# Fitting a minibinder to a surface of mixed polarity

A protein surface that mixes hydrophobic and charged groups poses a chemical problem: a binder must cover the nonpolar patches while compensating the polar groups for any water it displaces. The target here, an NADPH-dependent FMN reductase-like domain-containing protein from a Flavobacteriales bacterium, presents such a surface. Every structure and binding effect described below is a computational prediction, not a measurement.

Target sequence: MKKVVLISTSLSATSKSASLIQSAAEQLKTAELIDLRQLSIPFCDGRKIEDYSKEIQLLFKTIEEADALVFGFPIYCYSISGVLKNFIDIFSHAMNGKRFGICAAAGSKLSYLAIADLHKIMQFQSNAIGVHPAVVADYTDFENDKPSLDIKERIQRMIAEL

Starting binder sequence: GDSNFLESIDLDDLIDFISGFFRVIAEKKFKGEEVTEEDLLKLAKKVKDPELKKRIEKAVKYMFKNYEPDNFTEHIDDLFYVIGL

Co-folded model of the target and the binder:
Amino acid sequence: MKKVVLISTSLSATSKSASLIQSAAEQLKTAELIDLRQLSIPFCDGRKIEDYSKEIQLLFKTIEEADALVFGFPIYCYSISGVLKNFIDIFSHAMNGKRFGICAAAGSKLSYLAIADLHKIMQFQSNAIGVHPAVVADYTDFENDKPSLDIKERIQRMIAEL
Amino acid sequence: GDSNFLESIDLDDLIDFISGFFRVIAEKKFKGEEVTEEDLLKLAKKVKDPELKKRIEKAVKYMFKNYEPDNFTEHIDDLFYVIGL
């Protein structure tokens, strides 16, 4: 049984990217969810993981034991969010060699370079394999604050590649 | 980038090419295999928009002319520039 860890990095109460991650969770049935709205992740300051709190050390172990990851994030300023970047800064060594999926919420799909940024960061830092397709949703891709059928199908295709 | 071009294309089509490009690079590296021009031109064939496809094919050929495949990710901005992004 492949263990998938879903990492929801939006801090917004009305997060569109958290909605994408929730849809992925419903399709996976056995995934573990790390929801950053419910955690206190400090800024990376270059310390070794052993020097962070026990909570951070436990999260590291959870990620390290995962077979695959899915990142949920809002696209801010044409790139990955600062929260996601900070998460990678702290936990990247737990992500080595893993397959990962992308669930990104955008104001506009003109921000497509954010996908390239995450692929590049993960490839260089963690030797990780970003799966295809990436899921990128703008405001037209939601119905009653939930992903459209087309987006749910893209999430299914992404999950199949993990 | 070329603003008229960007306004004319289906951005889902472009996003699909980007994710596919990085997937091919990463999978080949994982397997210890070298990326070939054919590998990337197969991705271009999946692109629906004819003008985007043409630009992608040109950009793929440019990358193989100017760089070794192991360095494509380092020079990804050149790929995007040739496409018109």
């Amino acid at each position: 049984m492949k263990k998938v860890v879903l990492i929801s990095t939006s801090l917004s109460a009305t997060s569109k990217s958290a909605s994408l991650i929730q849809s992925a969770a419903e399709q996976l049935k056995t995934a573990e969810l790390i929801d950053l709205r419910q955690l206190s992740i400090p800024f990376c300051d270059g310390r070794k993981i052993e020097d962070y709190s026990k909570e951070i050390q436990l999260l590291f172990k959870t990620i390290e034991e995962a077979d695959a990851l899915v990142f949920g994030f809002p696209i801010y300023c044409y790139s990955i969010s600062g929260v996601l970047k900070n998460f990678i800064d702290i936990f990247s060594h737990a992500m080595n060699g893993k397959r990962f999926g992308i669930c990104a919420a955008a104001g506009s799909k003109l921000s497509y370079l954010a996908i390239a940024d995450l692929h590049k960061i993960m490839q260089f830092q963690s030797n990780a394999i970003g799966v295809h397709p990436a899921v990128v949703a703008d405001y037209t891709d939601f119905e009653n604050d939930k992903p459209s059928l087309d987006i749910k199908e893209r999430i299914q295709r992404m999950i199949a590649e993990l | 980038g070329d603003s008229n071009f960007l306004e004319s294309i289906d951005l889902d089509d472009l996003i699909d090419f980007i994710s596919g490009f990085f997937r091919v690079i990463a999978e080949k590296k994982f397997k210890g295999e070298e990326v070939t021009e054919e590998d990337l031109l197969k991705l271009a064939k999946k692109v629906k928009d004819p003008e985007l496809k043409k630009r992608i094919e040109k950009a793929v050929k440019y990358m193989f002319k100017n760089y070794e495949p192991d360095n494509f990710t380092e020079h990804i901005d050149d790929l995007f520039y040739v496409i018109g992004l």

The 85-residue binder engages mainly through helix 2, supported by helix 5. Its L11, L14, I15 and I18 gather around target Y112, while its D12, D16, R23 and E27 form salt bridges with target K109, R154, E161 and R99, respectively. All mutations are in the binder, and each mutant is built on the best design so far.

## Helix 2 and the target's R99, H132 and E161

The first mutant changes R to Y at position 23 and F to Q at position 30. Its bond with the target is predicted to be much stronger than the starting design's. The arginine pairs with target E161 but lies close to the positive R99. Tyrosine removes that repulsion, hydrogen-bonds to both and rests against target I129, V131 and H132. Q30, like the phenylalanine, touches target I129. Position 23 offers the likelier explanation, although the mutations are not separated. Both are carried forward.

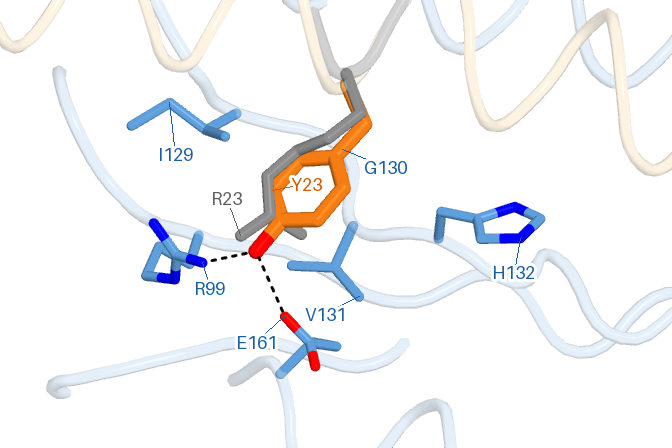
R to Y at position 23, with the old side chain gray, the new one orange and target residues, including R99, H132 and E161, blue. These views use one predicted model apiece and draw its polar contacts as dashes; the description keeps to bonds found in a majority of the models.

Following Y to R at position 23 and E to L at position 74, the target is expected to be bound far worse than by the best design so far. Arginine gives up the tyrosine's hydrogen bonds and only grazes target I129 through H132. On helix 5, L74 gains contact with target F124, apparently too little to compensate.

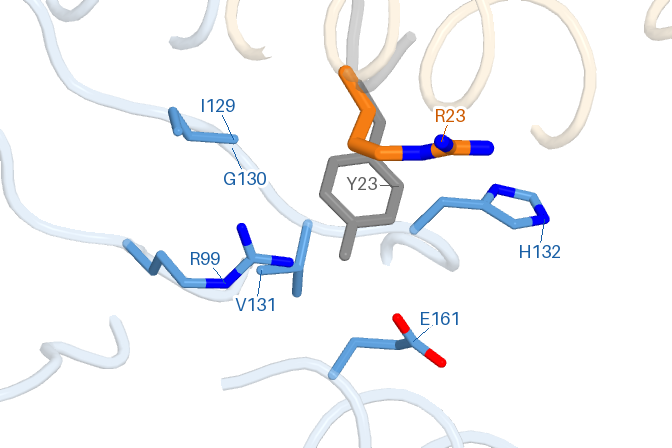
Y to R at position 23, beside target R99, H132 and E161.

For L to F at position 14 with F to Y at position 22, the computed verdict is a large loss. Position 14 still meets target Y112, and position 22 still meets target A116 and H119. Elsewhere, binder I18 loses target A116, and binder T73 loses target K120 and F124. The added bulk may shift the helices, but the contacts give no clear cause.

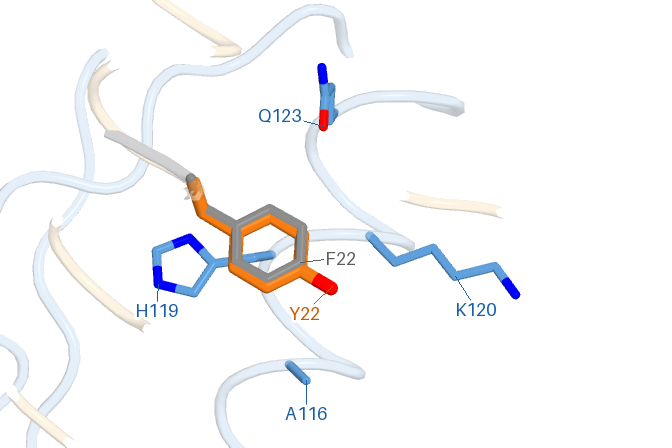
F to Y at position 22, beside target A116, H119, K120 and Q123.

Against the best design so far, the mutant with L to W at position 11 and Y to G at position 23 loses heavily on predicted affinity. Tryptophan keeps the leucine's partners, although binder D12 and I15 lose hold of target K109. Glycine has no side chain to replace the ring's packing or hydrogen bonds, which plausibly explains much of the loss.

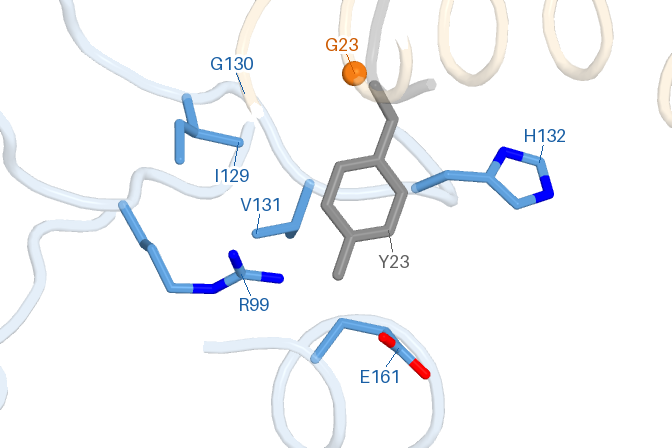
Y to G at position 23, beside target R99, I129 and E161.

Introducing Y to L at position 23 and E to A at position 27 should make binding far weaker. The model finds no reliable placement for this binder, so its new contacts are unknown. Both replaced side chains engage target R99, Y23 by a hydrogen bond and E27 by a salt bridge, and neither substitute can supply such bonds.

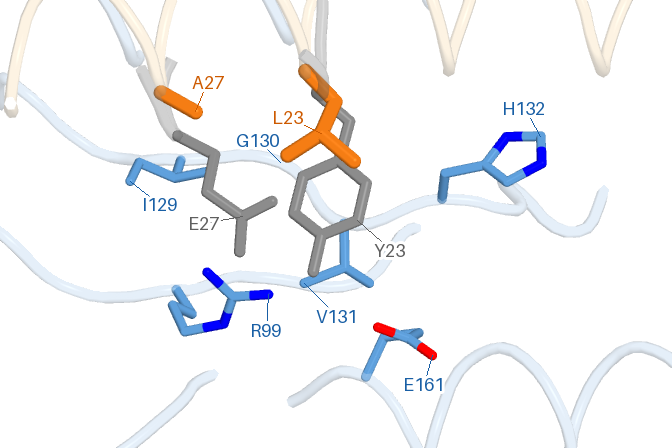
Y to L at position 23 and E to A at position 27, beside target R99 and E161.

With S to I at position 19 and Y to W at position 23, the modelled bond with the target is much weaker than in the best design so far. Again, the arrangement of the complex is uncertain. The small S19 hydrogen-bonds to target H132 and sits against A134. A branched isoleucine may not fit there, or tryptophan may be too large for the tyrosine's site.

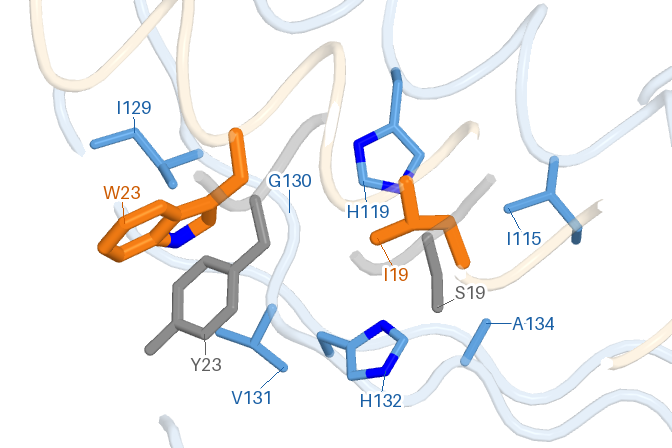
S to I at position 19 and Y to W at position 23, beside target V131, H132 and A134.

## The surface around target Q123 and I129

After I to T at position 25 and Q to L at position 30, the target is predicted to be bound about as well as by the best design so far. Either residue at 25 merely brushes target Q123, and leucine preserves the contact with target I129. Binder T73 loses its hydrogen bond to Q123 without evident net cost. Both mutated positions seem tolerant, but neither mutation is kept.

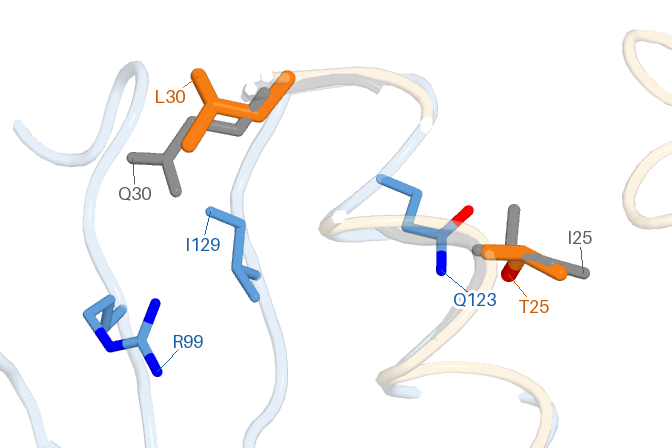
I to T at position 25 and Q to L at position 30, beside target R99, Q123 and I129.

The next mutant combines Y to R at position 23 with T to I at position 73. The predicted verdict is a large loss. Arginine only skims target G130 and H132. Isoleucine retains contact with target K120 and F124 but lacks the hydroxyl that bonds to Q123. Because the previous mutant tolerates losing that bond, suspicion falls mainly on position 23.

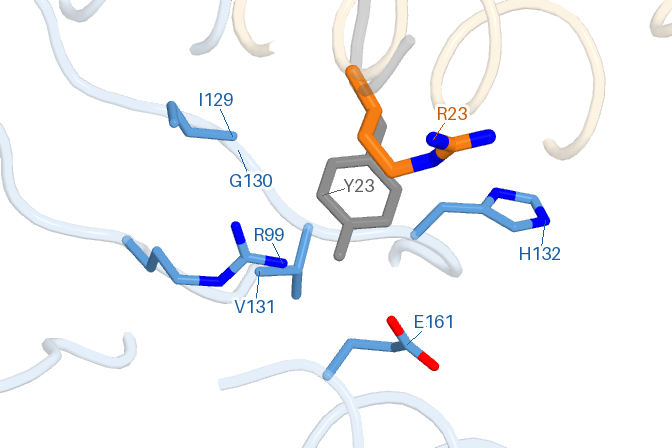
Y to R at position 23, beside target R99, G130, H132 and E161.

## From target K109 and Y112 to H132

Compared with the best design so far, D to G at position 12 with Y to F at position 23 roughly ties on computed affinity. Phenylalanine keeps the tyrosine's packing partners without its hydrogen bonds, suggesting that the ring matters more than the hydroxyl. Glycine forfeits the salt bridge to target K109, but new backbone hydrogen bonds from binder E7 and I9 to that residue may compensate. Neither mutation is retained.

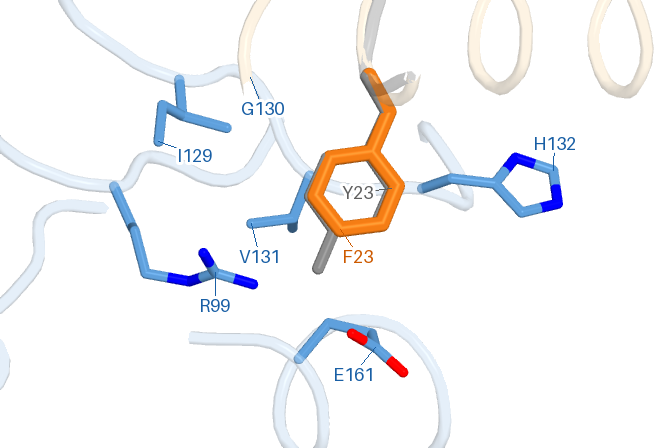
Y to F at position 23, beside target R99, V131, H132 and E161.

Changing L to I at position 14 and S to M at position 19 is expected to weaken binding greatly. No dependable structure of the complex emerges. Methionine may crowd the serine's place beside target H132 and A134, while isoleucine may fit target Y112 less well than leucine does.

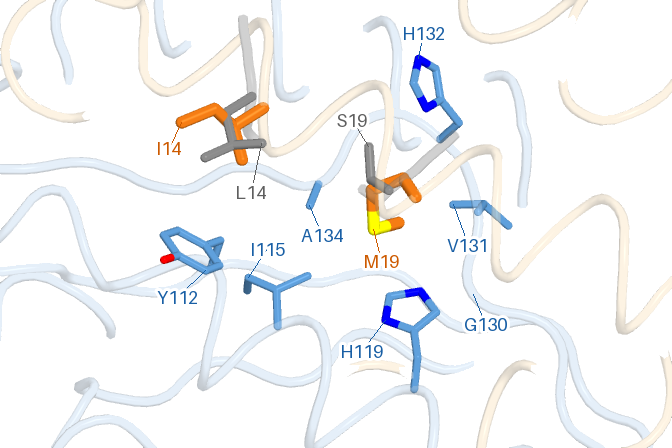
L to I at position 14 and S to M at position 19, beside target Y112, H132 and A134.

In the mutant with D to Q at position 16 and L to F at position 85, predicted binding is much weaker than in the best design so far. Glutamine stays against target H132 and hydrogen-bonds to the backbone of A134, but being neutral, it loses the salt bridge to R154. Binder D12 switches from target K109 to R154. Meanwhile, the terminal F85 loses the leucine's contact with target Y112, so either mutation could be responsible.

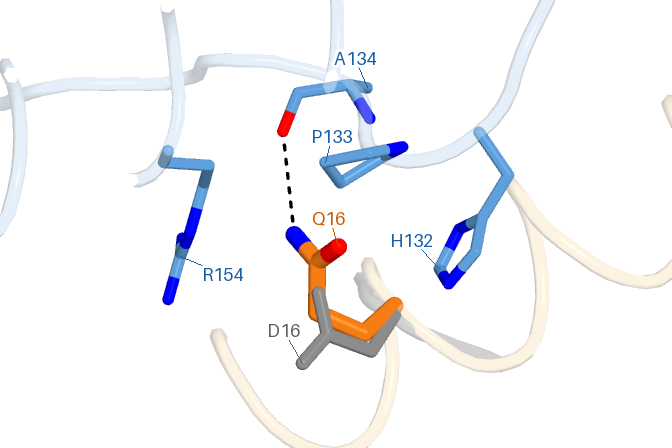
D to Q at position 16, beside target H132, P133, A134 and R154.

Following D to W at position 16 and F to W at position 80, the target is expected to be held far less tightly than by the best design so far. W16 touches target H132 but cannot form the salt bridge with R154, and binder D12 loses target K109. Although larger than phenylalanine, W80 makes only faint contact with target L113 and A116. Both charge pairing and packing appear to suffer.

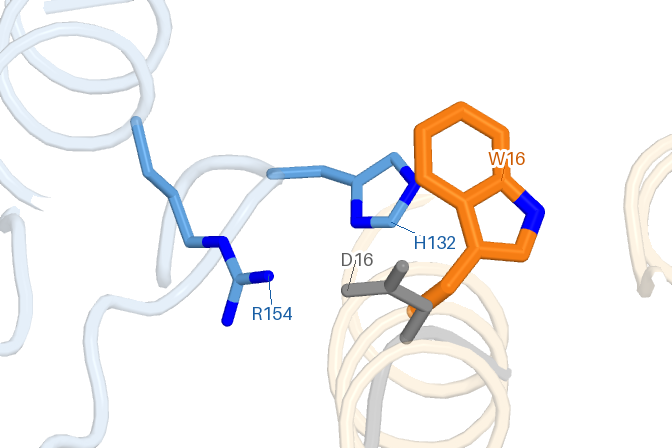
D to W at position 16, beside target H132 and R154.

For L to F at position 14 with S to G at position 19, the computed verdict is a large loss. F14 still meets target Y112, but glycine loses the hydrogen bond to H132 and the contact with A134. Binder I18 withdraws from target Y112 and A116. It also loses A116 in the earlier F14 mutant, hinting that this ring displaces its neighbour.

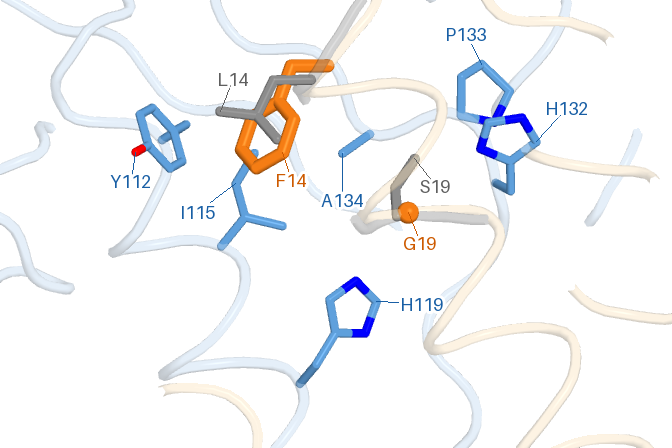
L to F at position 14 and S to G at position 19, beside target Y112, H132 and A134.

## Target H119 and the I129 loop

Against the best design so far, the mutant with L to F at position 11 and A to E at position 26 wins on predicted affinity. Alanine touches only target I129, whereas the longer glutamate also hydrogen-bonds to target H119, Q123 and the backbone of G130. F11 keeps target K109 and Y112 but loses L110, and binder D12 loses its salt bridge. The new polar network is a plausible source of the gain, though F11 may contribute. Both mutations are carried forward.

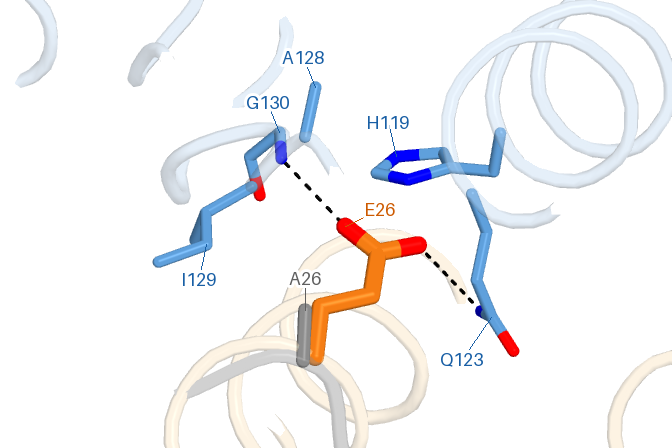
A to E at position 26, beside target H119, Q123, I129 and G130.

Adding Y to K at position 23 and Q to Y at position 30 to this design is predicted to make binding weaker. Lysine recreates the starting arginine's conflict, pairing with target E161 close to the positive R99, and loses most of the ring's packing. Y30 rests on target G97 and I129 but lacks the glutamine's hydrogen bonds to the backbone of target G97 and N127. Both mutations are discarded.

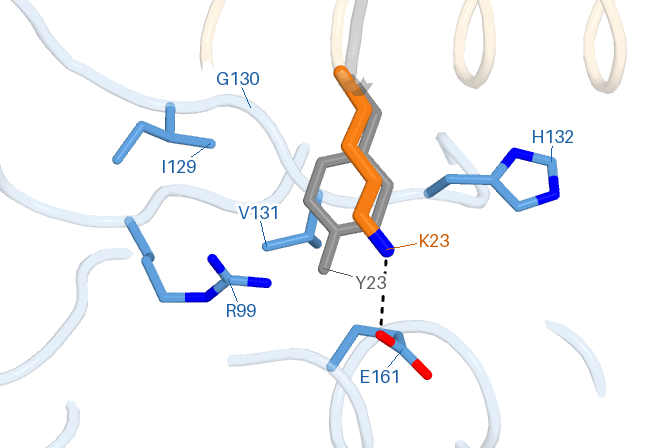
Y to K at position 23, beside target R99, H132 and E161.

## The whole interface

The best design overall carries F11, Y23, E26 and Q30. It is predicted to bind far better than the starting design, and its interface is modelled with confidence.

Final binder sequence: GDSNFLESIDFDDLIDFISGFFYVIEEKKQKGEEVTEEDLLKLAKKVKDPELKKRIEKAVKYMFKNYEPDNFTEHIDDLFYVIGL

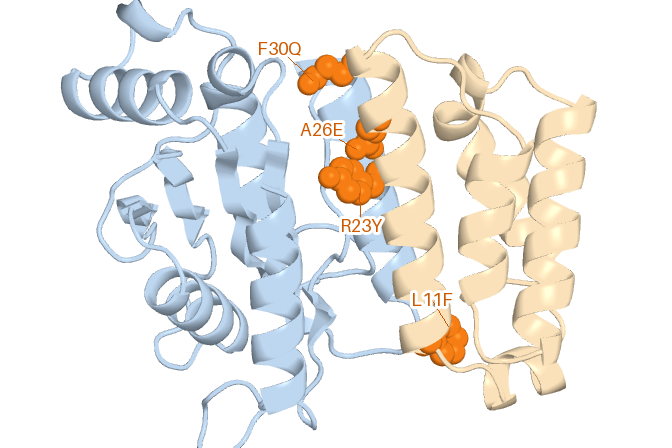
The final complex, with the target pale blue, the binder pale orange and side chains that differ from the start shown as orange spheres.

Because the mutations come in pairs, the preferences of single positions remain inferences. The predictions most consistently favor tyrosine or phenylalanine at binder position 23, lying against target R99, H132 and E161. They also favor a small hydrogen-bonding serine at 19, aspartate at 16 opposite target R154, and glutamate at 26 reaching target H119, Q123 and G130. Hydrophobic side chains at binder positions 11, 14, 15, 18, 22, 80 and 85 cover the target helix around Y112 and A116. Positions 12, 25 and 30 appear more forgiving.

The predictions disfavor a positive charge or loss of the ring at 23, bulky residues or glycine at 19, and loss of the negative charge at 16. Mutants that enlarge the side chains at 14, 22, 80 or 85 also fare poorly, suggesting that this surface rewards matched shape and charge more than added bulk.